The target is inosine-5'-monophosphate dehydrogenase.

Target sequence: MKTAAQLLKLKVMQNQPVHSIAPDQMVLEALKLMAEKNVGALPVIEEGRVVGVFSERDYARKVVLQGRSSVGTPVRAIMSAPVVTADSRQSVERCMMVMTDSHLRHLPVVDGDQLIGLLSIGDLVKEAIVEQADLIRQLEHYIRGQ

Starting minibinder: SEALDEFVEYLKEVFEDEDPADDFAFAFIAMRLFDAGESKEAIVNVAEKRFAGKPEITREDLERLVELYFRARNQ

None of these binders has been made or tested, so every structure and binding outcome is a computed prediction.

## Candidate 1: A21K

A21K leaves predicted binding about the same. Ala21, in the binder's second helix, only grazes the target's Thr100, and lysine does likewise. The extra length and charge find no evident partner, and the starting design is kept.

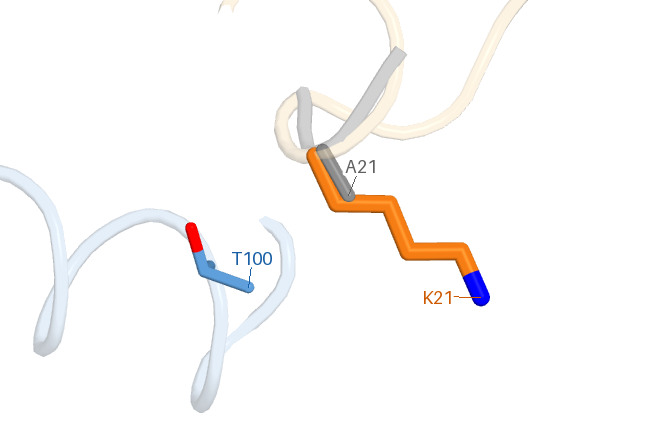
A21K beside Thr100, with the old side chain in gray, the new one in orange and the target in blue. Each close-up shows one of several predicted models, with close polar atoms joined by dashes; a bond that most other predictions lack is treated as absent in the text.

## Candidate 2: K12E/A27D

With K12E/A27D, predicted binding is much weaker, and the binder cannot be placed reliably. Lys12, in the first helix, only brushes the target's Arg105 and Gly122, whereas Ala27, in the second, rests against target Val125. Pressing a carboxylate against that nonpolar side chain is probably costly, although the charge reversal at 12 may contribute.

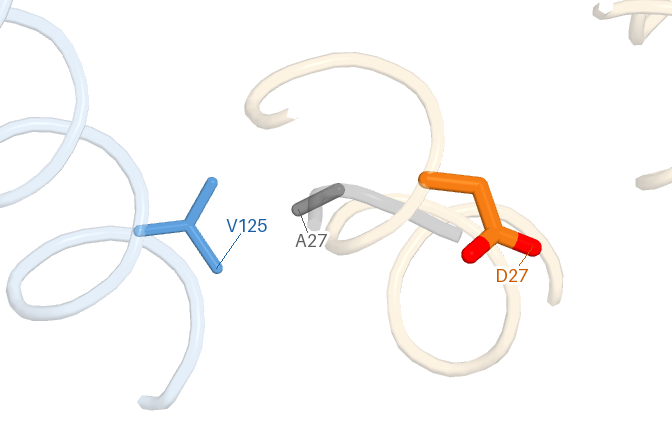
A27D near the target's Val125, with the variant laid onto the earlier design's pose.

## Candidate 3: D17S/M31E

The calculation strongly disfavors D17S/M31E and finds no dependable binding mode. Asp17, in the loop between the binder's first two helices, has only marginal contact with target Arg57 and Arg61. Met31, in the second helix, lies across target Ala128, Ile129 and Gln132. Glutamate plausibly suits that largely nonpolar patch poorly, but the pair is not separated.

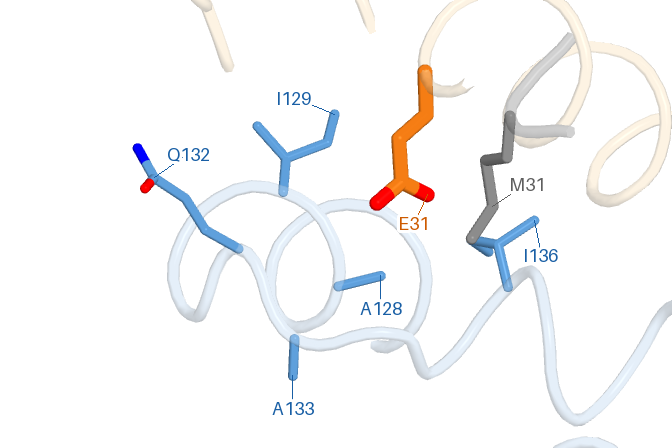
M31E among the target's Ala128, Ile129, Gln132, Ala133 and Ile136.

## Candidate 4: F7Y/D23Y

F7Y/D23Y is a better predicted binder and becomes the best design so far. In the first helix, Tyr7 leans on target Ile129 as phenylalanine did. In the second, Tyr23 gives up aspartate's salt bridge with target Arg105, stays against Ile121 and reaches Val125. Meanwhile binder Leu11 slips away from Val125, and binder Phe24 from Leu124. Nonpolar coverage at 23 may be worth more than the salt bridge, though either substitution could supply the gain.

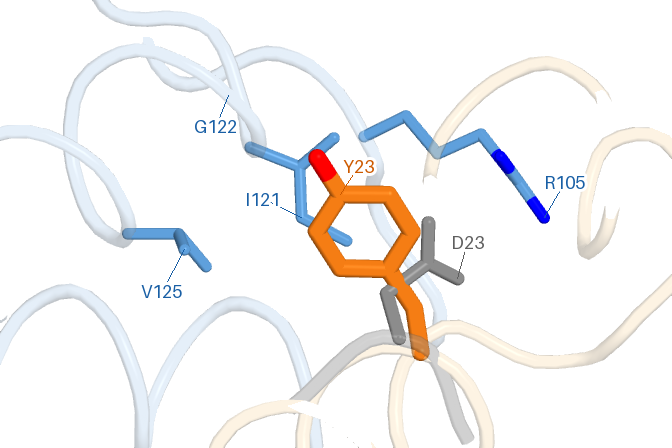
D23Y with the target's Arg105, Ile121, Gly122 and Val125.

## Candidate 5: E16P/Y23D

E16P/Y23D makes a much poorer predicted binder, with no trustworthy pose. The backbone of loop residue Glu16 hydrogen-bonds to target Arg57, and proline, which is rigid and lacks an amide hydrogen, could disturb that arrangement. Restoring Asp23 also removes the ring lying on target Ile121 and Val125. The starting design holds its pose with Asp23, so the proline probably shares responsibility.

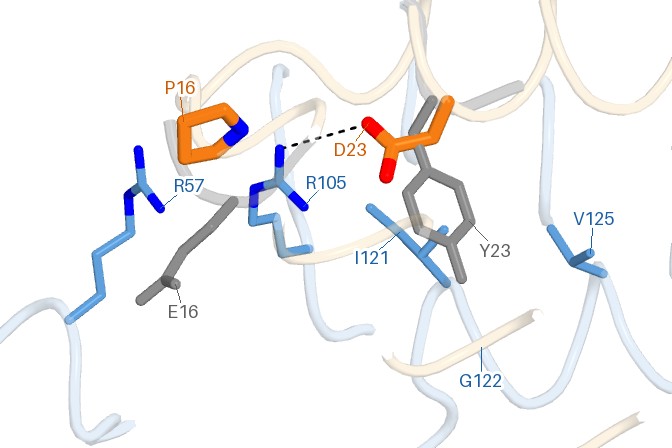
Y23D and E16P with the target's Arg57, Arg105, Ile121, Gly122 and Val125.

## Candidate 6: L11I

L11I weakens predicted binding. Leu11, in the first helix, is only just in reach of target Val125, and isoleucine makes no consistent contact with the target. So small a contact hardly explains the result. Branching next to the backbone may suit the helix or the binder's own core less well.

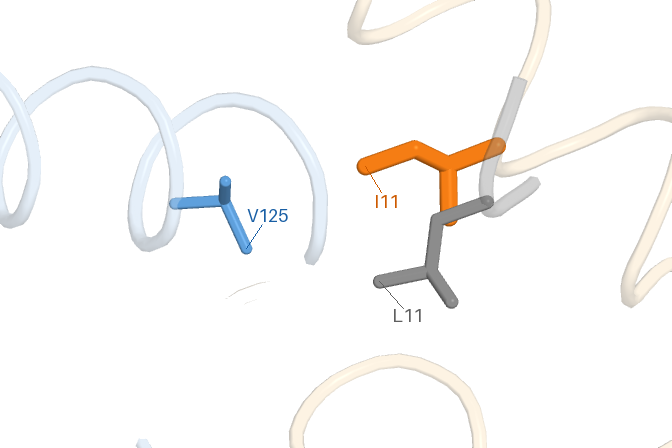
L11I beside the target's Val125.

## Candidate 7: V8Q

V8Q is heavily disfavored by the calculation, which no longer settles on a pose. Val8, in the first helix, fits against the target's Gly122 and Lys126. Because glycine has no side chain, the binder can approach the target helix closely here. The longer, polar glutamine probably cannot reproduce that compact fit.

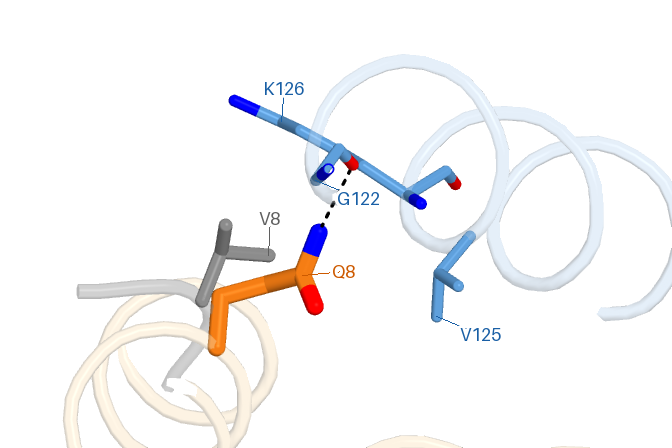
V8Q facing the target's Gly122, Val125 and Lys126.

## Candidate 8: Y23L/D35E

Predicted binding is stronger with Y23L/D35E, which is now the best design so far and retains Tyr7. Leu23 keeps tyrosine's contact with target Ile121 but leaves Val125, which binder Leu11 meets again. Farther along the second helix, Asp35 touches and hydrogen-bonds to target Gln132, while Glu35 has no lasting partner. The smaller leucine may let its neighbors seat better, but neither substitution can be credited alone.

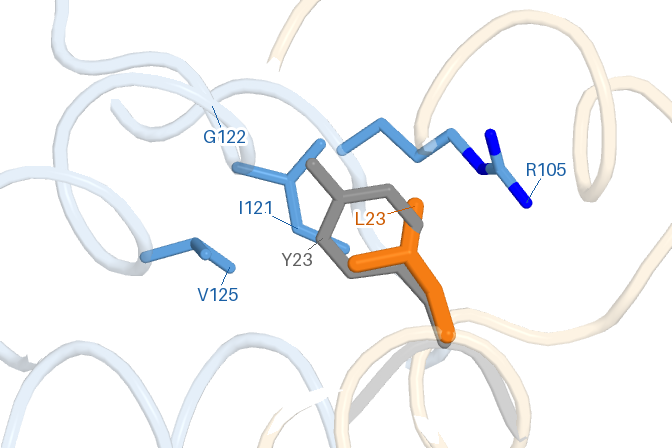
Y23L with the target's Arg105, Ile121, Gly122 and Val125.

## Candidate 9: E18D/F24N

E18D/F24N is a far poorer predicted binder. Loop residue 18 keeps its backbone hydrogen bond to target Arg105. Phe24, in the second helix, spans target Met96, Met99, Ile121 and Val125, whereas asparagine keeps only Ile121 and hydrogen-bonds to Thr100. Binder Asp19, Pro20 and Phe28 gain contacts with His103, Arg105 and Met96, respectively. These apparently cannot make up for vacating the hydrophobic patch, though Asp18 may also matter.

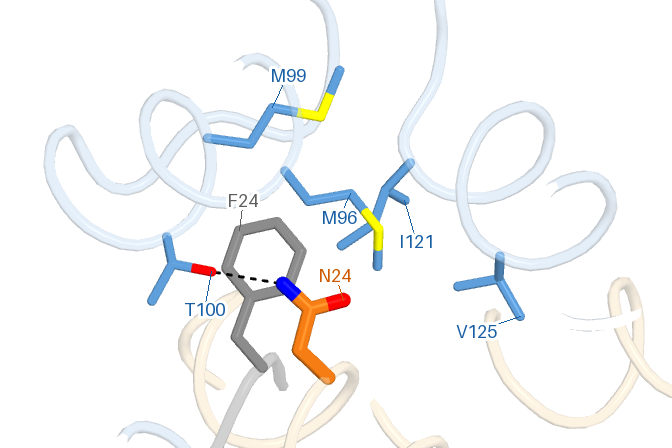
F24N among the target's Met96, Met99, Thr100, Ile121 and Val125.

## Candidate 10: F24Y/E35T

For F24Y/E35T, predicted binding is much weaker. Tyr24 still meets target Met96, Ile121 and Val125 but loses Met99, while binder Phe28 picks up Met96. Neither glutamate nor threonine at 35 engages the target consistently. The added hydroxyl may be hard to accommodate in the nonpolar site, although threonine could also unsettle the binder's helix.

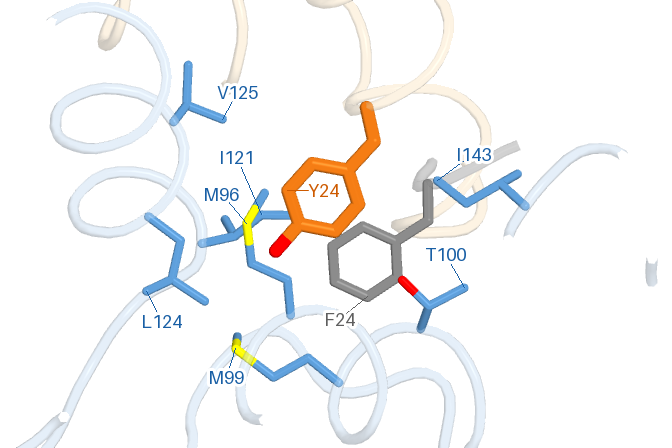
F24Y with the target's Met96, Met99, Ile121, Val125 and nearby residues.

## Candidate 11: D19E

D19E is favored by the calculation and joins Tyr7, Leu23 and Glu35 in the best design so far. Both acids at this loop position hydrogen-bond to target His103, and glutamate's extra methylene may allow a more relaxed geometry. Binder Phe28 also gains contact with target Met96, but it does so in disfavored candidates too, so that alone does not account for the improvement.

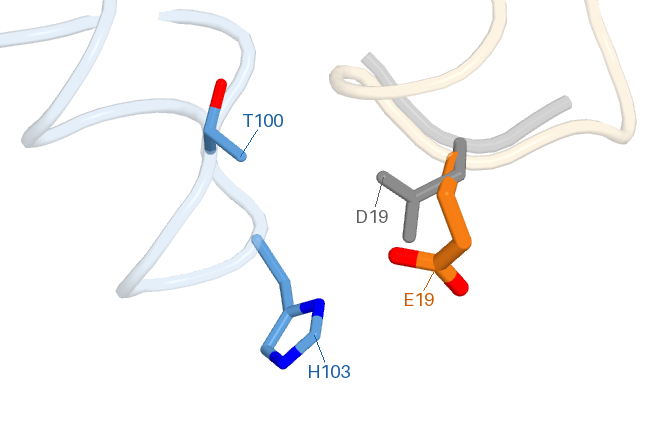
D19E near the target's Thr100 and His103.

## Candidate 12: V8T/F24Y

V8T/F24Y weakens predicted binding sharply. Thr8 retains target Lys126 but loses Gly122, and Tyr24 again loses Met99, this time reaching Ile143. Binder Phe28 gains target Ile136 and Leu139, and Pro20 gains Ile121, while Ala27 leaves Val125 and Met31 leaves Gln132. Each substitution brings a hydroxyl into a nonpolar contact, and together they seem to shift the second helix along the target.

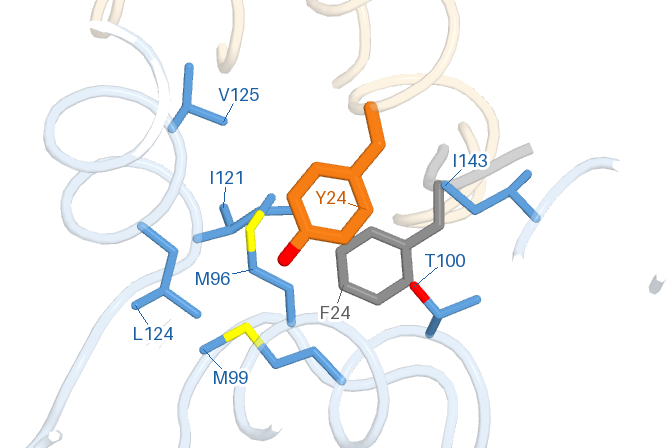
F24Y with the target's Met96, Met99, Ile121, Val125, Ile143 and nearby residues.

## Candidate 13: E19H

E19H gives a poorer predicted binder. Histidine rests against target Thr100 and His103 but lacks glutamate's hydrogen bond to His103. Since both aspartate and glutamate make that bond and both fare better, the polar interaction appears more useful here than added surface contact.

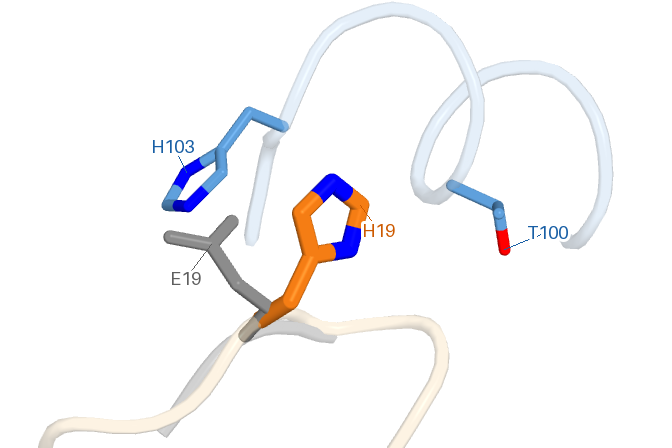
E19H near the target's Thr100 and His103.

## Candidate 14: P20I/F24W

The calculation disfavors P20I/F24W by a wide margin. Pro20 begins the binder's second helix against target His103 and Leu104, and isoleucine adds Thr100 and Arg105. Trp24 trades target Met99 for Leu124, and binder Ala27 loses Val125. The larger side chains may push the helix out of position, and losing proline may loosen its first turn, but their effects cannot be told apart.

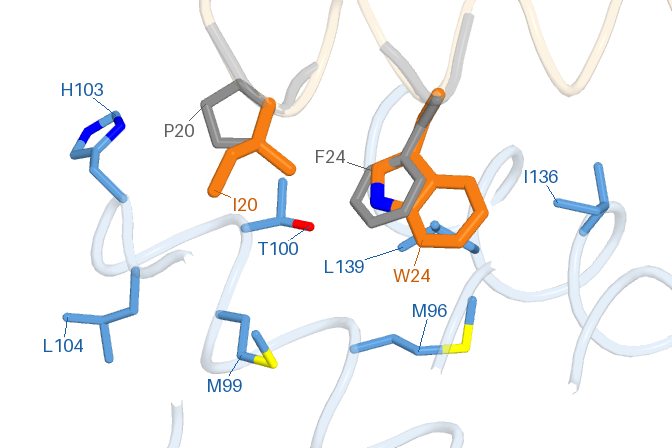
F24W and P20I near the target's Met96, Met99, Thr100, His103 and Leu104, with the old binder laid onto the new pose.

## Candidate 15: D5Q/V8H

With D5Q/V8H, predicted binding is far weaker and the binder's placement becomes uncertain. Gln5 cannot replace the salt bridge between Asp5 and target Lys126. One helical turn away, histidine puts a bulky polar ring where Val8 meets Gly122 and Lys126. Crowding would agree with the V8Q result, though the lost charge may add to the cost.

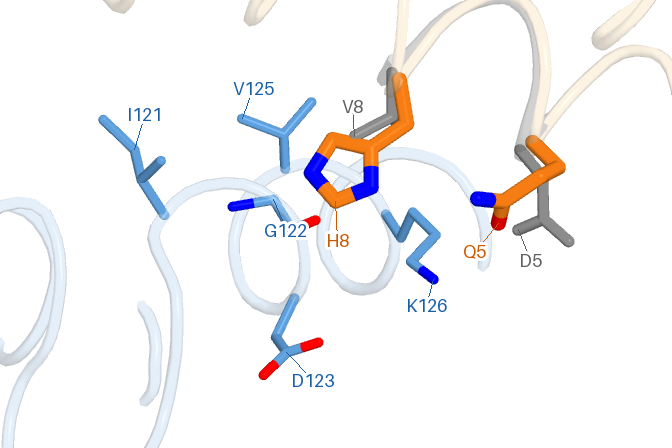
V8H and D5Q near the target's Gly122, Asp123, Val125 and Lys126, with the variant laid onto the earlier design's pose.

## Candidate 16: F28Y/M31F

F28Y/M31F is a much poorer predicted binder. Phe28 lies against target Met96, but tyrosine finds no stable contact. Phe31 keeps only Gln132 from methionine's patch, giving up Ala128 and Ile129. Binder Ala27 also leaves target Val125, while Pro20 gains Ile121. The new hydroxyl, the rigid ring or both may be displacing the second helix.

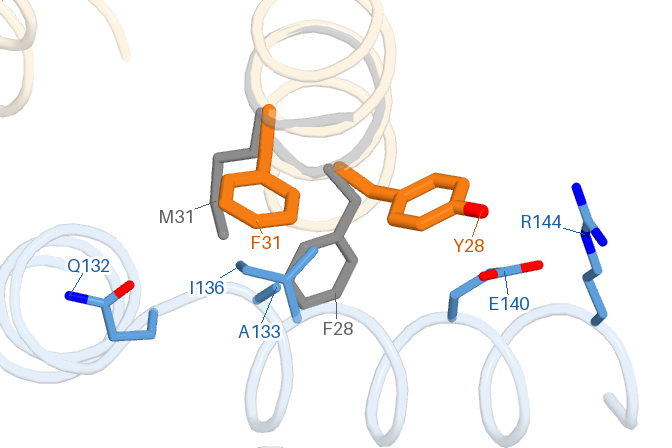
M31F and F28Y near the target's Gln132, Ala133, Ile136, Glu140 and Arg144, with the old binder laid onto the new pose.

## Candidate 17: F24M

Predicted binding is weaker with F24M. Methionine keeps target Met96 and Ile121 and adds Thr100, but loses Met99 and Val125. Binder Ala21 moves against Thr100, and Met31 comes away from Gln132. This isolated substitution suggests that hydrophobicity alone is not enough at 24, and that the shape of the phenyl ring matters.

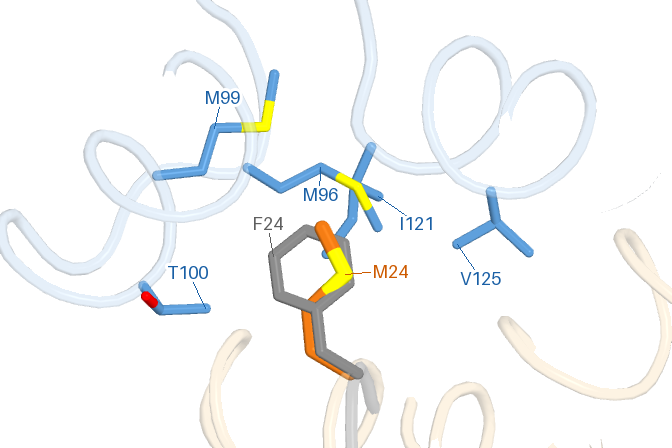
F24M among the target's Met96, Met99, Thr100, Ile121 and Val125.

## Candidate 18: A27V/M31L

A27V/M31L is neither favored nor disfavored by the calculation and is not carried forward. Val27 sits against target Val125 as alanine does, while Leu31 keeps Gln132 but loses Ala128 and Ile129. Both sites seem to tolerate modest aliphatic replacements, unless a gain at one masks a loss at the other. Losing those contacts at 31 therefore need not explain the result for F28Y/M31F.

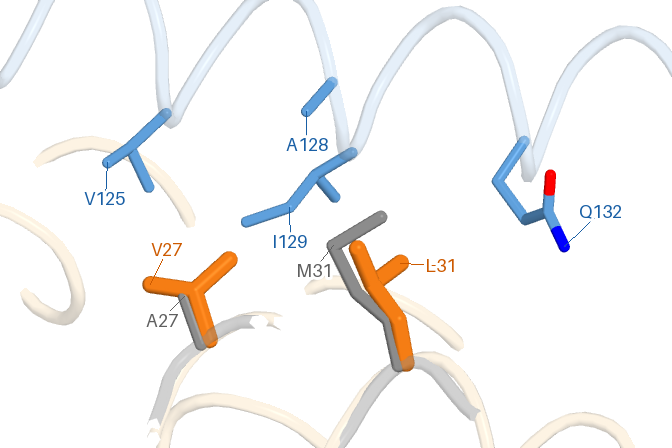
M31L and A27V with the target's Val125, Ala128, Ile129 and Gln132.

## Candidate 19: K12R/L23R

K12R/L23R leads to much weaker predicted binding. Arg12 loses lysine's faint contacts with target Arg105, Ile121 and Gly122. Arg23 still touches Ile121 but brings its positive charge close to Arg105. The backbone hydrogen bond to Arg105 passes from binder Phe15 to Glu16, Asp17 forms a salt bridge with target Arg57, and Pro20 gains Ile121. Repulsion at 23 is a plausible cause, though it is not isolated.

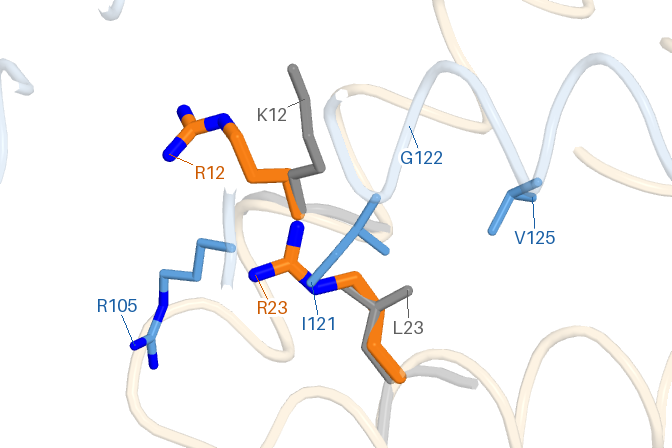
L23R and K12R with the target's Arg105, Ile121, Gly122 and Val125.

## The final design and what the predictions favor

The best design overall is candidate 11, which carries F7Y/D19E/D23L/D35E. It is a far better predicted binder than the start, and its interface is modelled with confidence.

Final sequence: SEALDEYVEYLKEVFEDEEPADLFAFAFIAMRLFEAGESKEAIVNVAEKRFAGKPEITREDLERLVELYFRARNQ

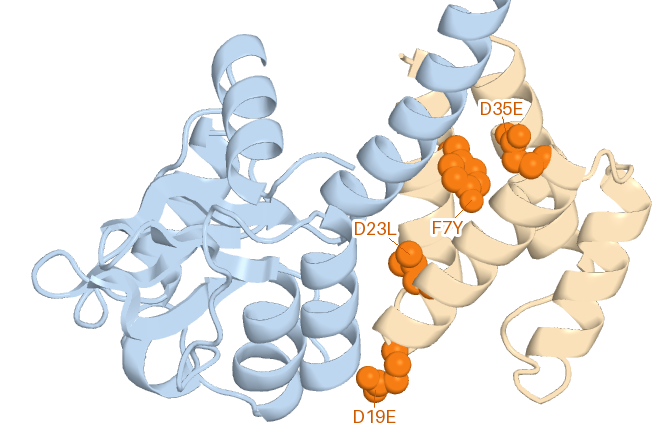
The final complex, with the target in pale blue, the binder in pale orange and the side chains that differ from the start as orange spheres.

The predictions favor a closely fitted nonpolar face along the target helix running from Ile121 to Gln132. Binder Phe24 anchors it, bridging Ile121 and Val125 to Met96 and Met99. Every candidate replacing it loses Met99 and fares worse, although only methionine is tried alone. Beside it, the favored design has Leu23 against Ile121, Ala27 against Val125, Phe28 against Met96 and Met31 across Ala128, Ile129 and Gln132. Valine at 27 and leucine at 31 are tolerated together.

On the binder's first helix, the calculation favors a compact, nonpolar Val8 against target Gly122 and Lys126, and leucine over isoleucine at 11, by Val125. Binder Leu4 and Tyr7, with Tyr69 from the fourth helix, cover target Ile129, and Asp5 pairs with Lys126. The separate value of these last contacts is unresolved, as is that of Glu35, which touches target Gln132 in the final model.

The binder's loop supplies much of the polar recognition. Backbone groups of Phe15 and Glu18 hydrogen-bond to target Arg105, that of Glu16 bonds to Arg57, and Asp17 forms a salt bridge with Arg61. At 19 the predictions favor an acid that hydrogen-bonds to target His103, glutamate over aspartate, followed by Pro20 against His103 and Leu104.

The calculation argues against polar or larger side chains at 8 and any of the tested departures from phenylalanine at 24. On the evidence of paired substitutions, it also argues against acids at 27 or 31, arginine at 23 beside target Arg105, proline at 16 and bulkier rings along the second helix. Several disfavored candidates gain new contacts, so added contact is a poor guide when it disturbs the existing fit.